Biochemist: The target is a methyl-accepting chemotaxis protein from Gammaproteobacteria, possibly just one domain: MEKSISTREAAQKACTIASETVASAAKGREVIDKVLETSSHINTSVNEVSKQIDLLNQQSKSIESIISTISGIADQTNLLALNAAIEAARAGEQGRGFAVVADEVRQLAARTSTSTNEIVSVIKHNSDITSKITQTVSVVSGKAVAGQDQANIIADVIKEIIEDANSVSDTVKSLSI

The starting design is a 63-residue minibinder: MSREERKEELIERLEEAIDALEDLIKEADDDDNEDFGDMKVAFEEFKENLYELVEILKEIEDD

Predicted complex (target, then binder):
């Protein structure tokens, strides 16, 4: 009599706990779905950033080509001005005005060459930045995939918990008549 | 399968689920990276509920 009532109370308590476990598992699945959605969004964002990096690299190569051309023009200009300065010196007094212009052109070419070197340095710095971004984006993608894999493992555990909780209810009902 | 055998099998399955939850809780503690903070609370609750179900099943012996 007392044992029978105590067994029925334990069975009712087990069914209550099992029902609460199933309800909590539904909330757990909702969190898992959010993790999977976030991971998918992260990978989409990663792909977009990778495309922008590719565009930046293409633009940097185009700028390098332009700077190389300008640097070559500066070198040629410097040589032309040097030759003009030599011919101005050969002309003696009659070449003085040409000598001043030749020297100014040489200084302009040197300033041009200095400016192109500074631009190359900026481009190299930008290449270092994009390389670091590529590396960071790869790490972020790896973390998103790992989070996705872990979310799937958790989903399987939640599924087992639901099945076991339902089995507790069934078993307890068969024991209590 | 007898009632006793079904109950013993269920206890074993619950204990396996408890072990899996303990592993997930340890991973959540080691990974301050965050996204499992709410899940750690849920895992602890699942584990406590499963422990209680195991104890109740052991109390509902036919004796």
């Amino acid at each position: 009599m007392e044992k029978s009532i105590s067994t029925r109370e334990a069975a009712q308590k087990a069914c209550t706990i099992a029902s609460e476990t199933v309800a909590s598992a539904a909330k757990g699945r909702e969190v898992i779905d959010k993790v999977l959605e976030t991971s998918s969004h992260i990978n989409t964002s990663v792909n977009e950033v990778s495309k922008q990096i590719d565009l930046l690299n293409q633009q940097s190569k185009s700028i390098e080509s332009i700077i190389s051309t300008i640097s070559g023009i500066a070198d040629q200009t410097n040589l032309l001005a040097l030759n003009a300065a030599i011919e101005a010196a050969r002309a003696g007094e009659q070449g003085r005005g040409f000598a001043v212009v030749a020297d100014e052109v040489r200084q302009l070419a040197a300033r041009t060459s200095t400016s192109t070197n500074e631009i190359v340095s900026v481009i190299k710095h930008n290449s270092d930045i994009t390389s670091k971004i590529t590396q960071t984006v790869s790490v972020v993608s790896g973390k998103a995939v790992a989070g996705q894999d872990q979310a799937n493992i958790i989903a399987d555990v939640i599924k087992e918990i639901i099945e076991d909780a339902n089995s507790v209810s069934d078993t307890v009902k068969s024991l209590s008549i | 399968m007898s009632r006793e055998e079904r109950k013993e099998e269920l206890i074993e399955r619950l204990e396996e689920a408890i072990d899996a939850l303990e592993d997930l809780i340890k991973e959540a503690d080691d990974d301050d990276n965050e996204d499992f903070g709410d899940m750690k609370v849920a895992f602890e609750e699942f584990k406590e509920n499963l422990y209680e179900l195991v104890e109740i099943l052991k109390e509902i012996e036919d004796d």

Where is the site?

Structural biologist: Along the target's helices, roughly Thr7 to Val35 and Gly147 to Leu175. All structures and binding outcomes here are computed, not measured. Each step edits the parent sequence, the best design so far, and only improvements carry forward.

Biochemist: Are Leu53→Asp and Asp63→Gln deleterious to binding?

Structural biologist: Yes, they are predicted to be. Neither the starting design nor this variant docks reliably, so contacts cannot explain why.

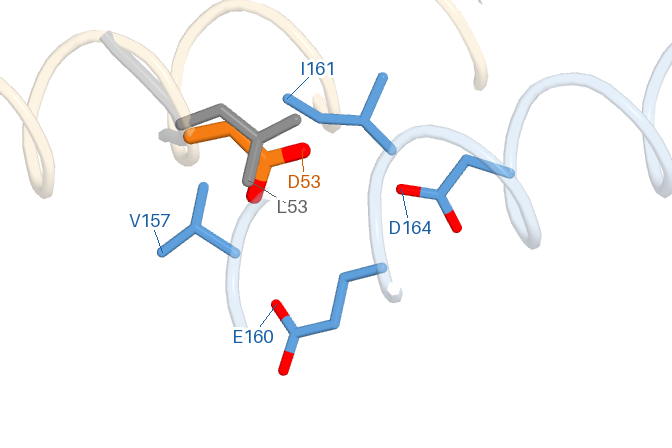
Leu53→Asp near target Glu160 and Ile161, with the old binder overlaid on the new pose: old side chain gray, new orange, target residues blue. The close-ups each come from a single predicted structure, whose polar contacts are dashed; the text counts only contacts that most of the models share.

Biochemist: Is the Leu53→Phe, Ile60→Val variant worse than the parent sequence?

Structural biologist: Yes, predicted binding is worse. Both helix 2 positions stay hydrophobic, but again there is no trustworthy pose to interpret.

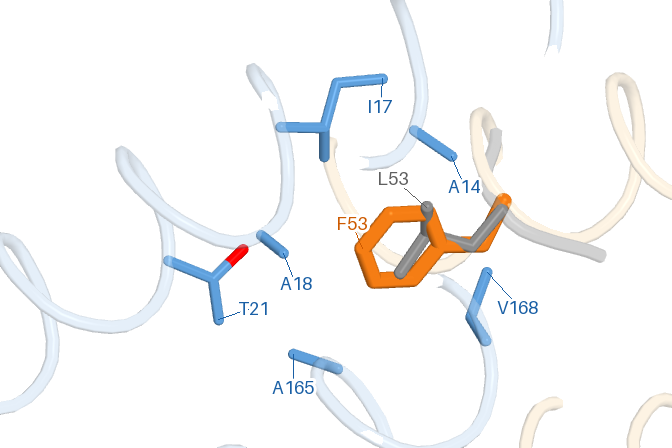
Leu53→Phe near target Ile17, Ala18 and Val168.

Biochemist: With Arg3→Glu and Phe46→Ile, is binding tighter or looser?

Structural biologist: Tighter, as modelled, and both edits carry forward. A defined pose emerges: Ile46 rests against target Ser24 and Ile161, while Glu3 grazes target Ser174. Isoleucine may fit between the target helices better than a ring, though neither edit is tested alone.

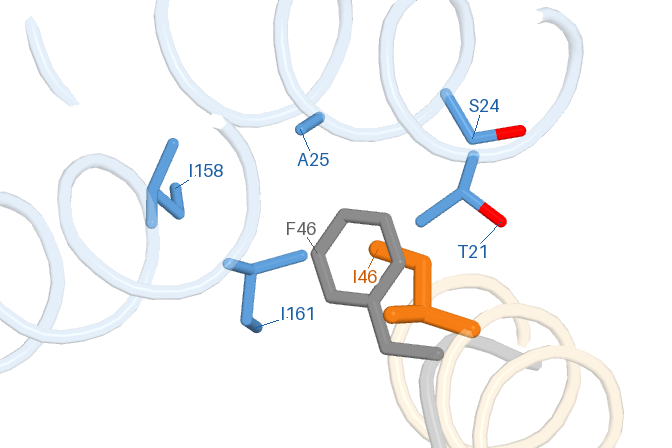
Phe46→Ile near target Ser24 and Ile161.

Biochemist: Assess whether Leu21→Gln, Phe36→Met and Phe43→Val damage binding.

Structural biologist: They do; predicted binding suffers and the pose becomes uncertain. In the parent sequence, Leu21 covers target Ile161 and Phe43 covers target Ile154, while Phe36 lacks a steady partner. Polar glutamine and smaller valine may shield those isoleucines poorly.

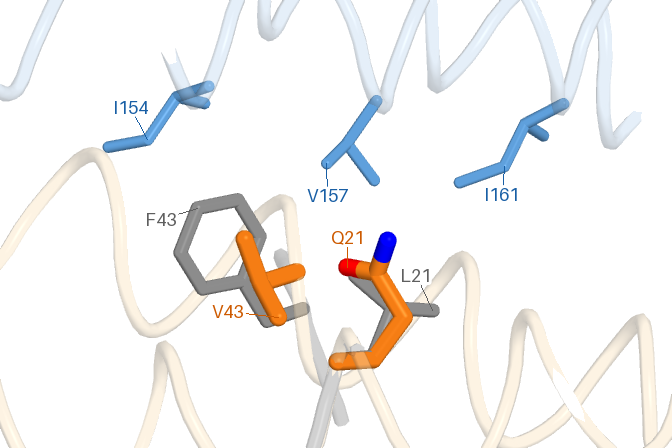
Leu21→Gln and Phe43→Val near target Ile154 and Ile161.

Biochemist: Do Leu14→Glu, Ile46→Leu and Leu50→Tyr weaken or strengthen the grip?

Structural biologist: They greatly weaken the predicted grip, leaving no reliable pose. Beforehand, Leu14 meets target Asp164 and Val168, while binder Ile46 and Leu50 share target Ile161. Glutamate may repel that aspartate, and the other edits may disturb the packing.

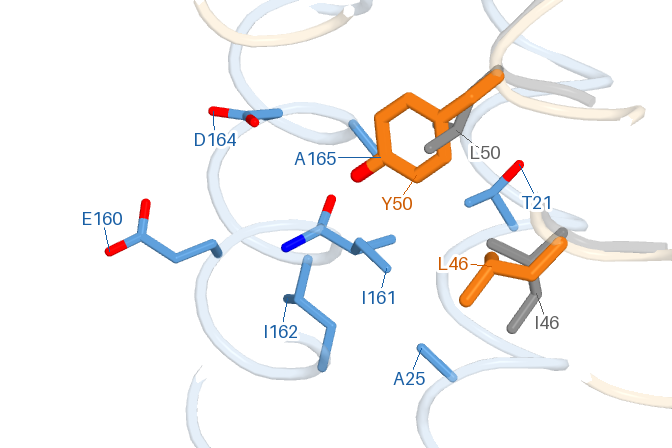
Ile46→Leu and Leu50→Tyr overlaid on the earlier pose, near target Thr21 and Ile161.

Biochemist: Are Leu24→Ala and Phe43→Leu deleterious?

Structural biologist: No, they are about neutral in the prediction, so the parent sequence stays. Both smaller side chains still reach target Ile154. Ala24 loses target Val157, but Phe36 gains target Val35 and Gln150, perhaps compensating.

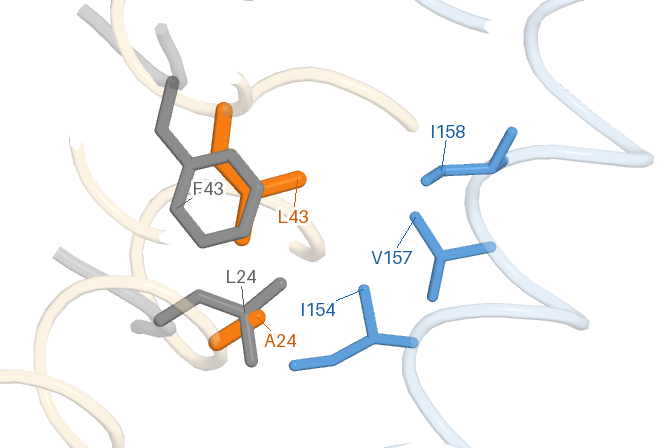
Leu24→Ala and Phe43→Leu near target Ile154 and Val157.

Biochemist: Is the Arg13→Phe, Ile46→Met, Glu61→Asn variant worse at binding?

Structural biologist: Yes, it is computed to be worse, with no dependable pose. The edits remove the charges behind Arg13's salt bridges to target Glu160, Glu163 and Asp164, and Glu61's to target Lys3. Flexible methionine may also replace Ile46 poorly.

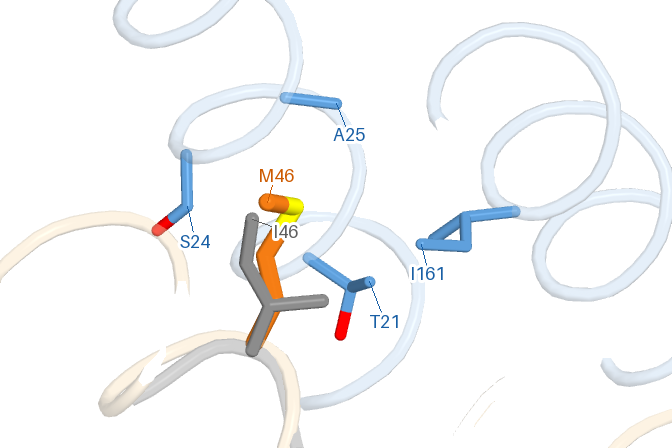
Ile46→Met near target Ser24 and Ile161.

Biochemist: Does the Leu50→Val, Leu57→Thr, Glu61→Phe variant bind more tightly or more loosely?

Structural biologist: More loosely, by prediction, and its placement is unclear. Valine may fall short of target Ile161, which Leu50 reaches, and phenylalanine cannot keep the salt bridge to target Lys3. Leu57 only skims the target beforehand.

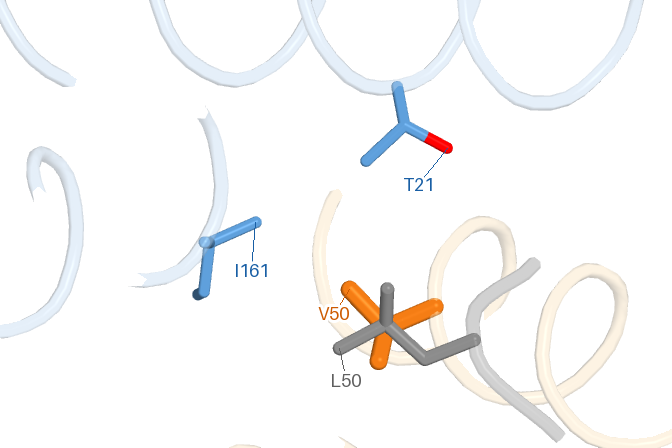
Leu50→Val near target Thr21 and Ile161.

Biochemist: Assess whether Leu14→Val, Ala42→Ile and Asp63→Ser damage binding.

Structural biologist: They don't; predicted binding improves greatly, and this becomes the parent sequence. Where Ala42 has no steady contact, Ile42 lies against target Lys27 and Gly28, plausibly filling the space glycine leaves. Ser63 makes a backbone hydrogen bond to target Lys3, Val14 eases off target Asp164 and Val168, and binder Phe36 and Met39 gain packing. The credit cannot be divided.

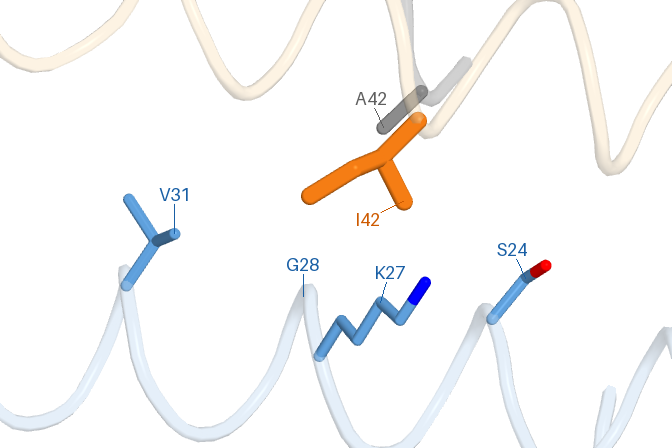
Ala42→Ile near target Lys27 and Gly28.

Biochemist: Do Ala17→Arg, Phe43→Leu and Leu53→Ile weaken or strengthen the grip?

Structural biologist: They strengthen the modelled grip, and all are kept. Ala17 hardly reaches the target, whereas Arg17 lies along target Ile161 and forms salt bridges with target Glu160 and Asp164, a plausible source of the gain. Leu43 only brushes target Ile154, and Ile53 loses target Ala14 but retains its other partners.

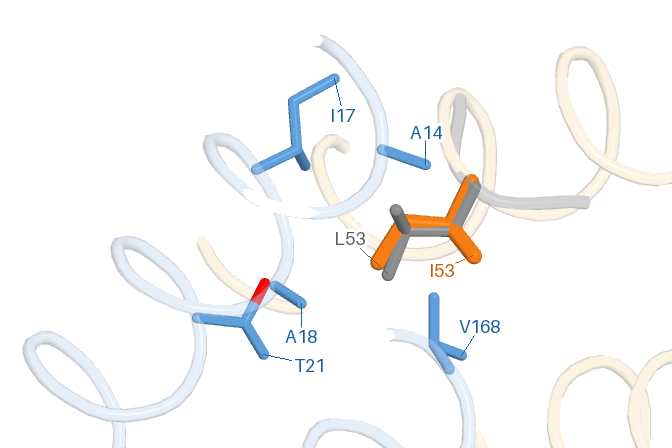
Leu53→Ile near target Ala14, Ile17, Ala18 and Val168.

Biochemist: Are Glu3→Asp, Leu24→His and Ala28→Leu deleterious?

Structural biologist: No, the computed effect is about neutral. His24 gives up target Ile154 as Leu28 picks it up, and Asp3 trades a hydrogen bond with target Ser174 for contact with target Leu175. These exchanges may cancel.

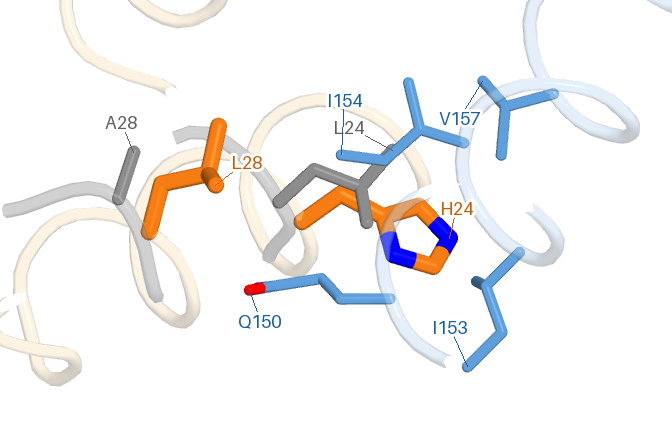
Leu24→His and Ala28→Leu near target Ile154 and Val157.

Biochemist: Is the Glu3→Asp, Leu50→Phe, Ile60→Leu variant worse?

Structural biologist: No, predicted binding is roughly equivalent. Asp3 makes the same trade, and Phe50 adds target Thr21. Leu60 keeps target Thr7 but loses target Ala10 and Leu175, possibly offsetting that addition.

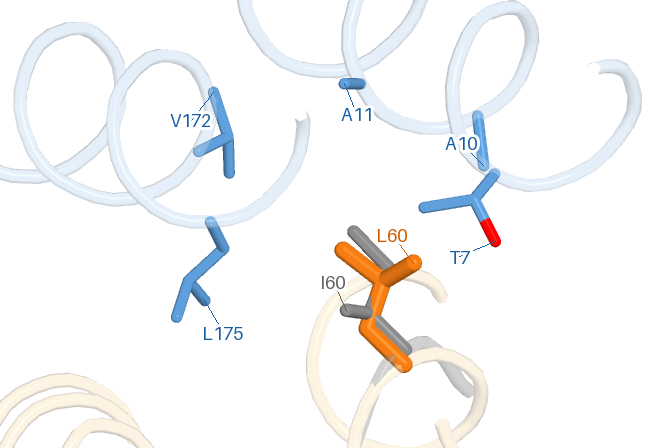
Ile60→Leu near target Thr7, Ala10 and Leu175.

Biochemist: With Lys7→Met and Met39→Gln, is binding tighter or looser?

Structural biologist: Looser, as modelled. Met39 nestles among target Gly28, Val31, Ile32 and Ile154, whereas glutamine only skims this patch. Position 7 keeps target Thr171, so the likelier cause is a polar amide on a hydrophobic surface.

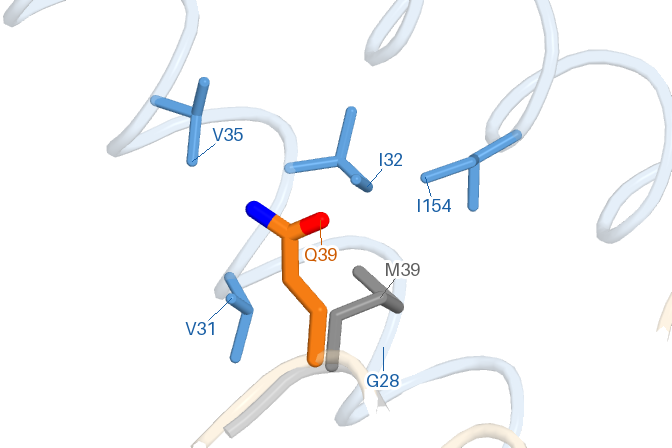
Met39→Gln near target Val31, Ile32 and Ile154.

Biochemist: Assess whether Ala28→Leu, Asn33→Ser and Leu50→Phe damage binding.

Structural biologist: They don't; predicted binding is stable. Phe50 extends to target Thr21, Asp164 and Ala165, but binder Ala20 and Leu21 lose packing, perhaps balancing it. Leu28 makes only glancing contact, and loop position 33 has no steady partner either way.

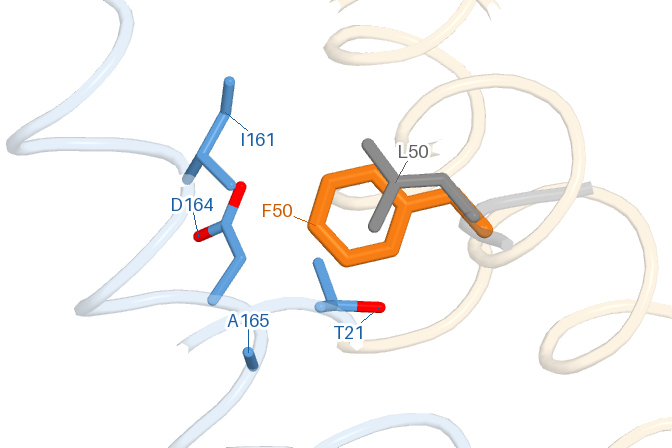
Leu50→Phe near target Thr21, Ile161, Asp164 and Ala165.

Biochemist: Do Glu3→Asp, Glu27→His and Ile46→Thr weaken or strengthen the grip?

Structural biologist: They weaken it in the prediction. Thr46 hydrogen-bonds to target Ser24 but loses target Ala25. Hydrogen bonds from Glu27 to target Gln150 and from Asn49 to target Thr21 disappear. Since Asp3 also appears in neutral steps, the other edits are likelier causes.

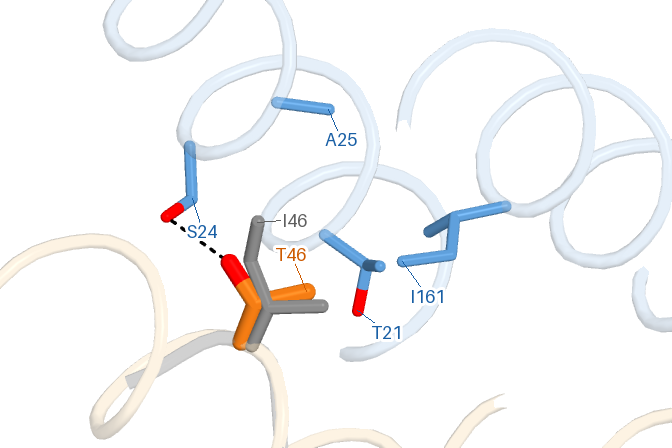
Ile46→Thr near target Ser24, Ala25 and Ile161.

Biochemist: Are Ile46→Val, Asn49→Gln and Leu50→Lys deleterious?

Structural biologist: Yes, severely so by prediction, and no clear pose remains. Around target Ile161, valine shortens one hydrophobic partner and lysine puts a charge in place of another, which probably spoils the packing. Glutamine may be too long to preserve Asn49's hydrogen bond to target Thr21.

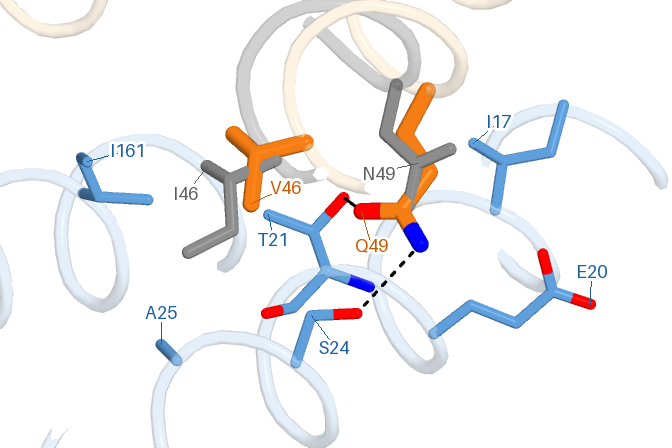
Asn49→Gln and Ile46→Val near target Thr21 and Ile161.

Biochemist: Is the Arg13→Tyr, Met39→Ser, Leu43→Arg variant worse?

Structural biologist: Yes, predicted binding is far worse. Tyr13 loses the salt bridge to target Asp164, and small, polar Ser39 scarcely reaches methionine's hydrophobic patch. Arg43 contacts target Ile154 more fully than leucine, but its charge may be costly there.

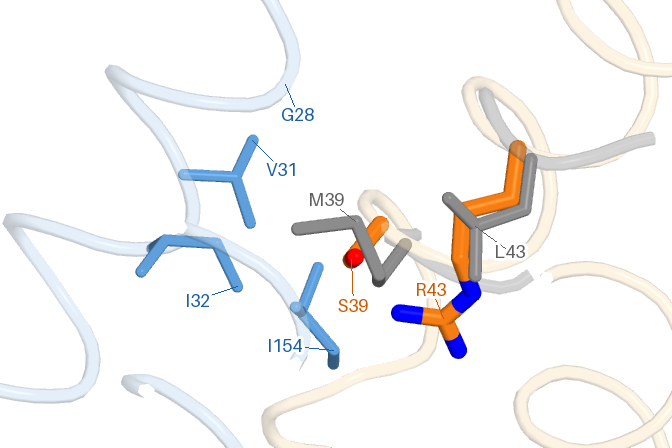
Met39→Ser and Leu43→Arg near target Val31, Ile32 and Ile154.

Biochemist: Does the Ala28→Leu, Leu50→Phe variant bind more tightly or more loosely?

Structural biologist: Neither; it is expected to bind about as well. Leu28 gains target Gln150 and Ile154, and Phe50 gains target Thr21 and Asp164. However, Ala20 loses target Val157 and Leu21 loses target Ile161, so the extra bulk seems merely to redistribute packing.

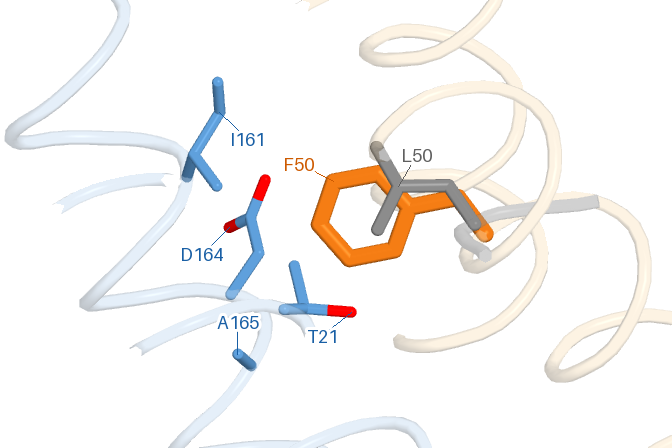
Leu50→Phe near target Thr21, Ile161 and Asp164.

Biochemist: Assess whether Leu10→Lys, Glu27→Asp and Asp35→Glu damage binding.

Structural biologist: They do; modelled binding suffers greatly. Leu10 sits against target Asp164, Ser167, Val168 and Thr171, while lysine keeps only the serine, hydrogen-bonding to it. Shorter Asp27 loses the hydrogen bond to target Gln150, and position 35 stays marginal. Lost hydrophobic packing probably contributes.

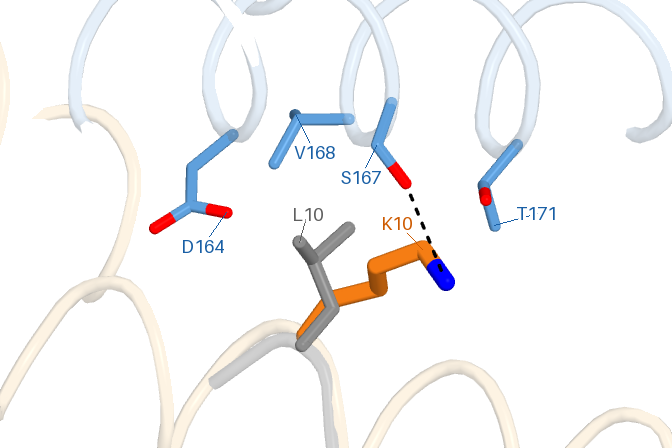
Leu10→Lys near target Ser167, Val168 and Thr171.

Biochemist: Which design is best overall?

Structural biologist: The one combining Arg3→Glu, Leu14→Val, Ala17→Arg, Ala42→Ile, Phe43→Leu, Phe46→Ile, Leu53→Ile and Asp63→Ser, predicted to bind far better than the start: MSEEERKEELIERVEERIDALEDLIKEADDDDNEDFGDMKVILEEIKENLYEIVEILKEIEDS

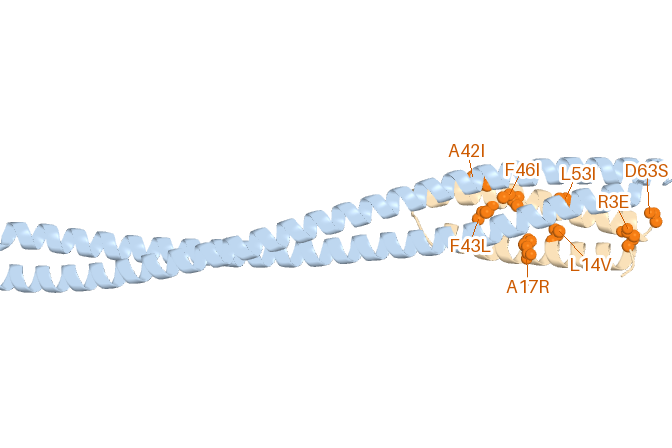
The final complex, target pale blue and binder pale orange, with side chains that differ from the start as orange spheres.

Biochemist: What does this target want from a binder?

Structural biologist: The predictions favor a long hydrophobic face. On helix 2, that means Phe36 and Met39 around target Ile154, Ile42 over target Gly28, Ile46 and Leu50 against target Ile161, and Ile53, Ile56 and Ile60 along the target's N-terminal helix. On helix 1, they favor Leu10 against target Val168, Leu21 against target Ile161, and arginines at 13 and 17 facing the acidic patch of target Glu160 and Asp164. Binder Glu27 and Asn49 add hydrogen bonds.

Binder positions 24 and 28 tolerate change, and position 50 accepts phenylalanine without gain. The predictions disfavor polar or charged side chains at 10, 21, 39 and 50, aromatic replacements for Arg13, and even conservative replacements for Ile46. Because the edits always come in groups, each single-position preference remains an inference.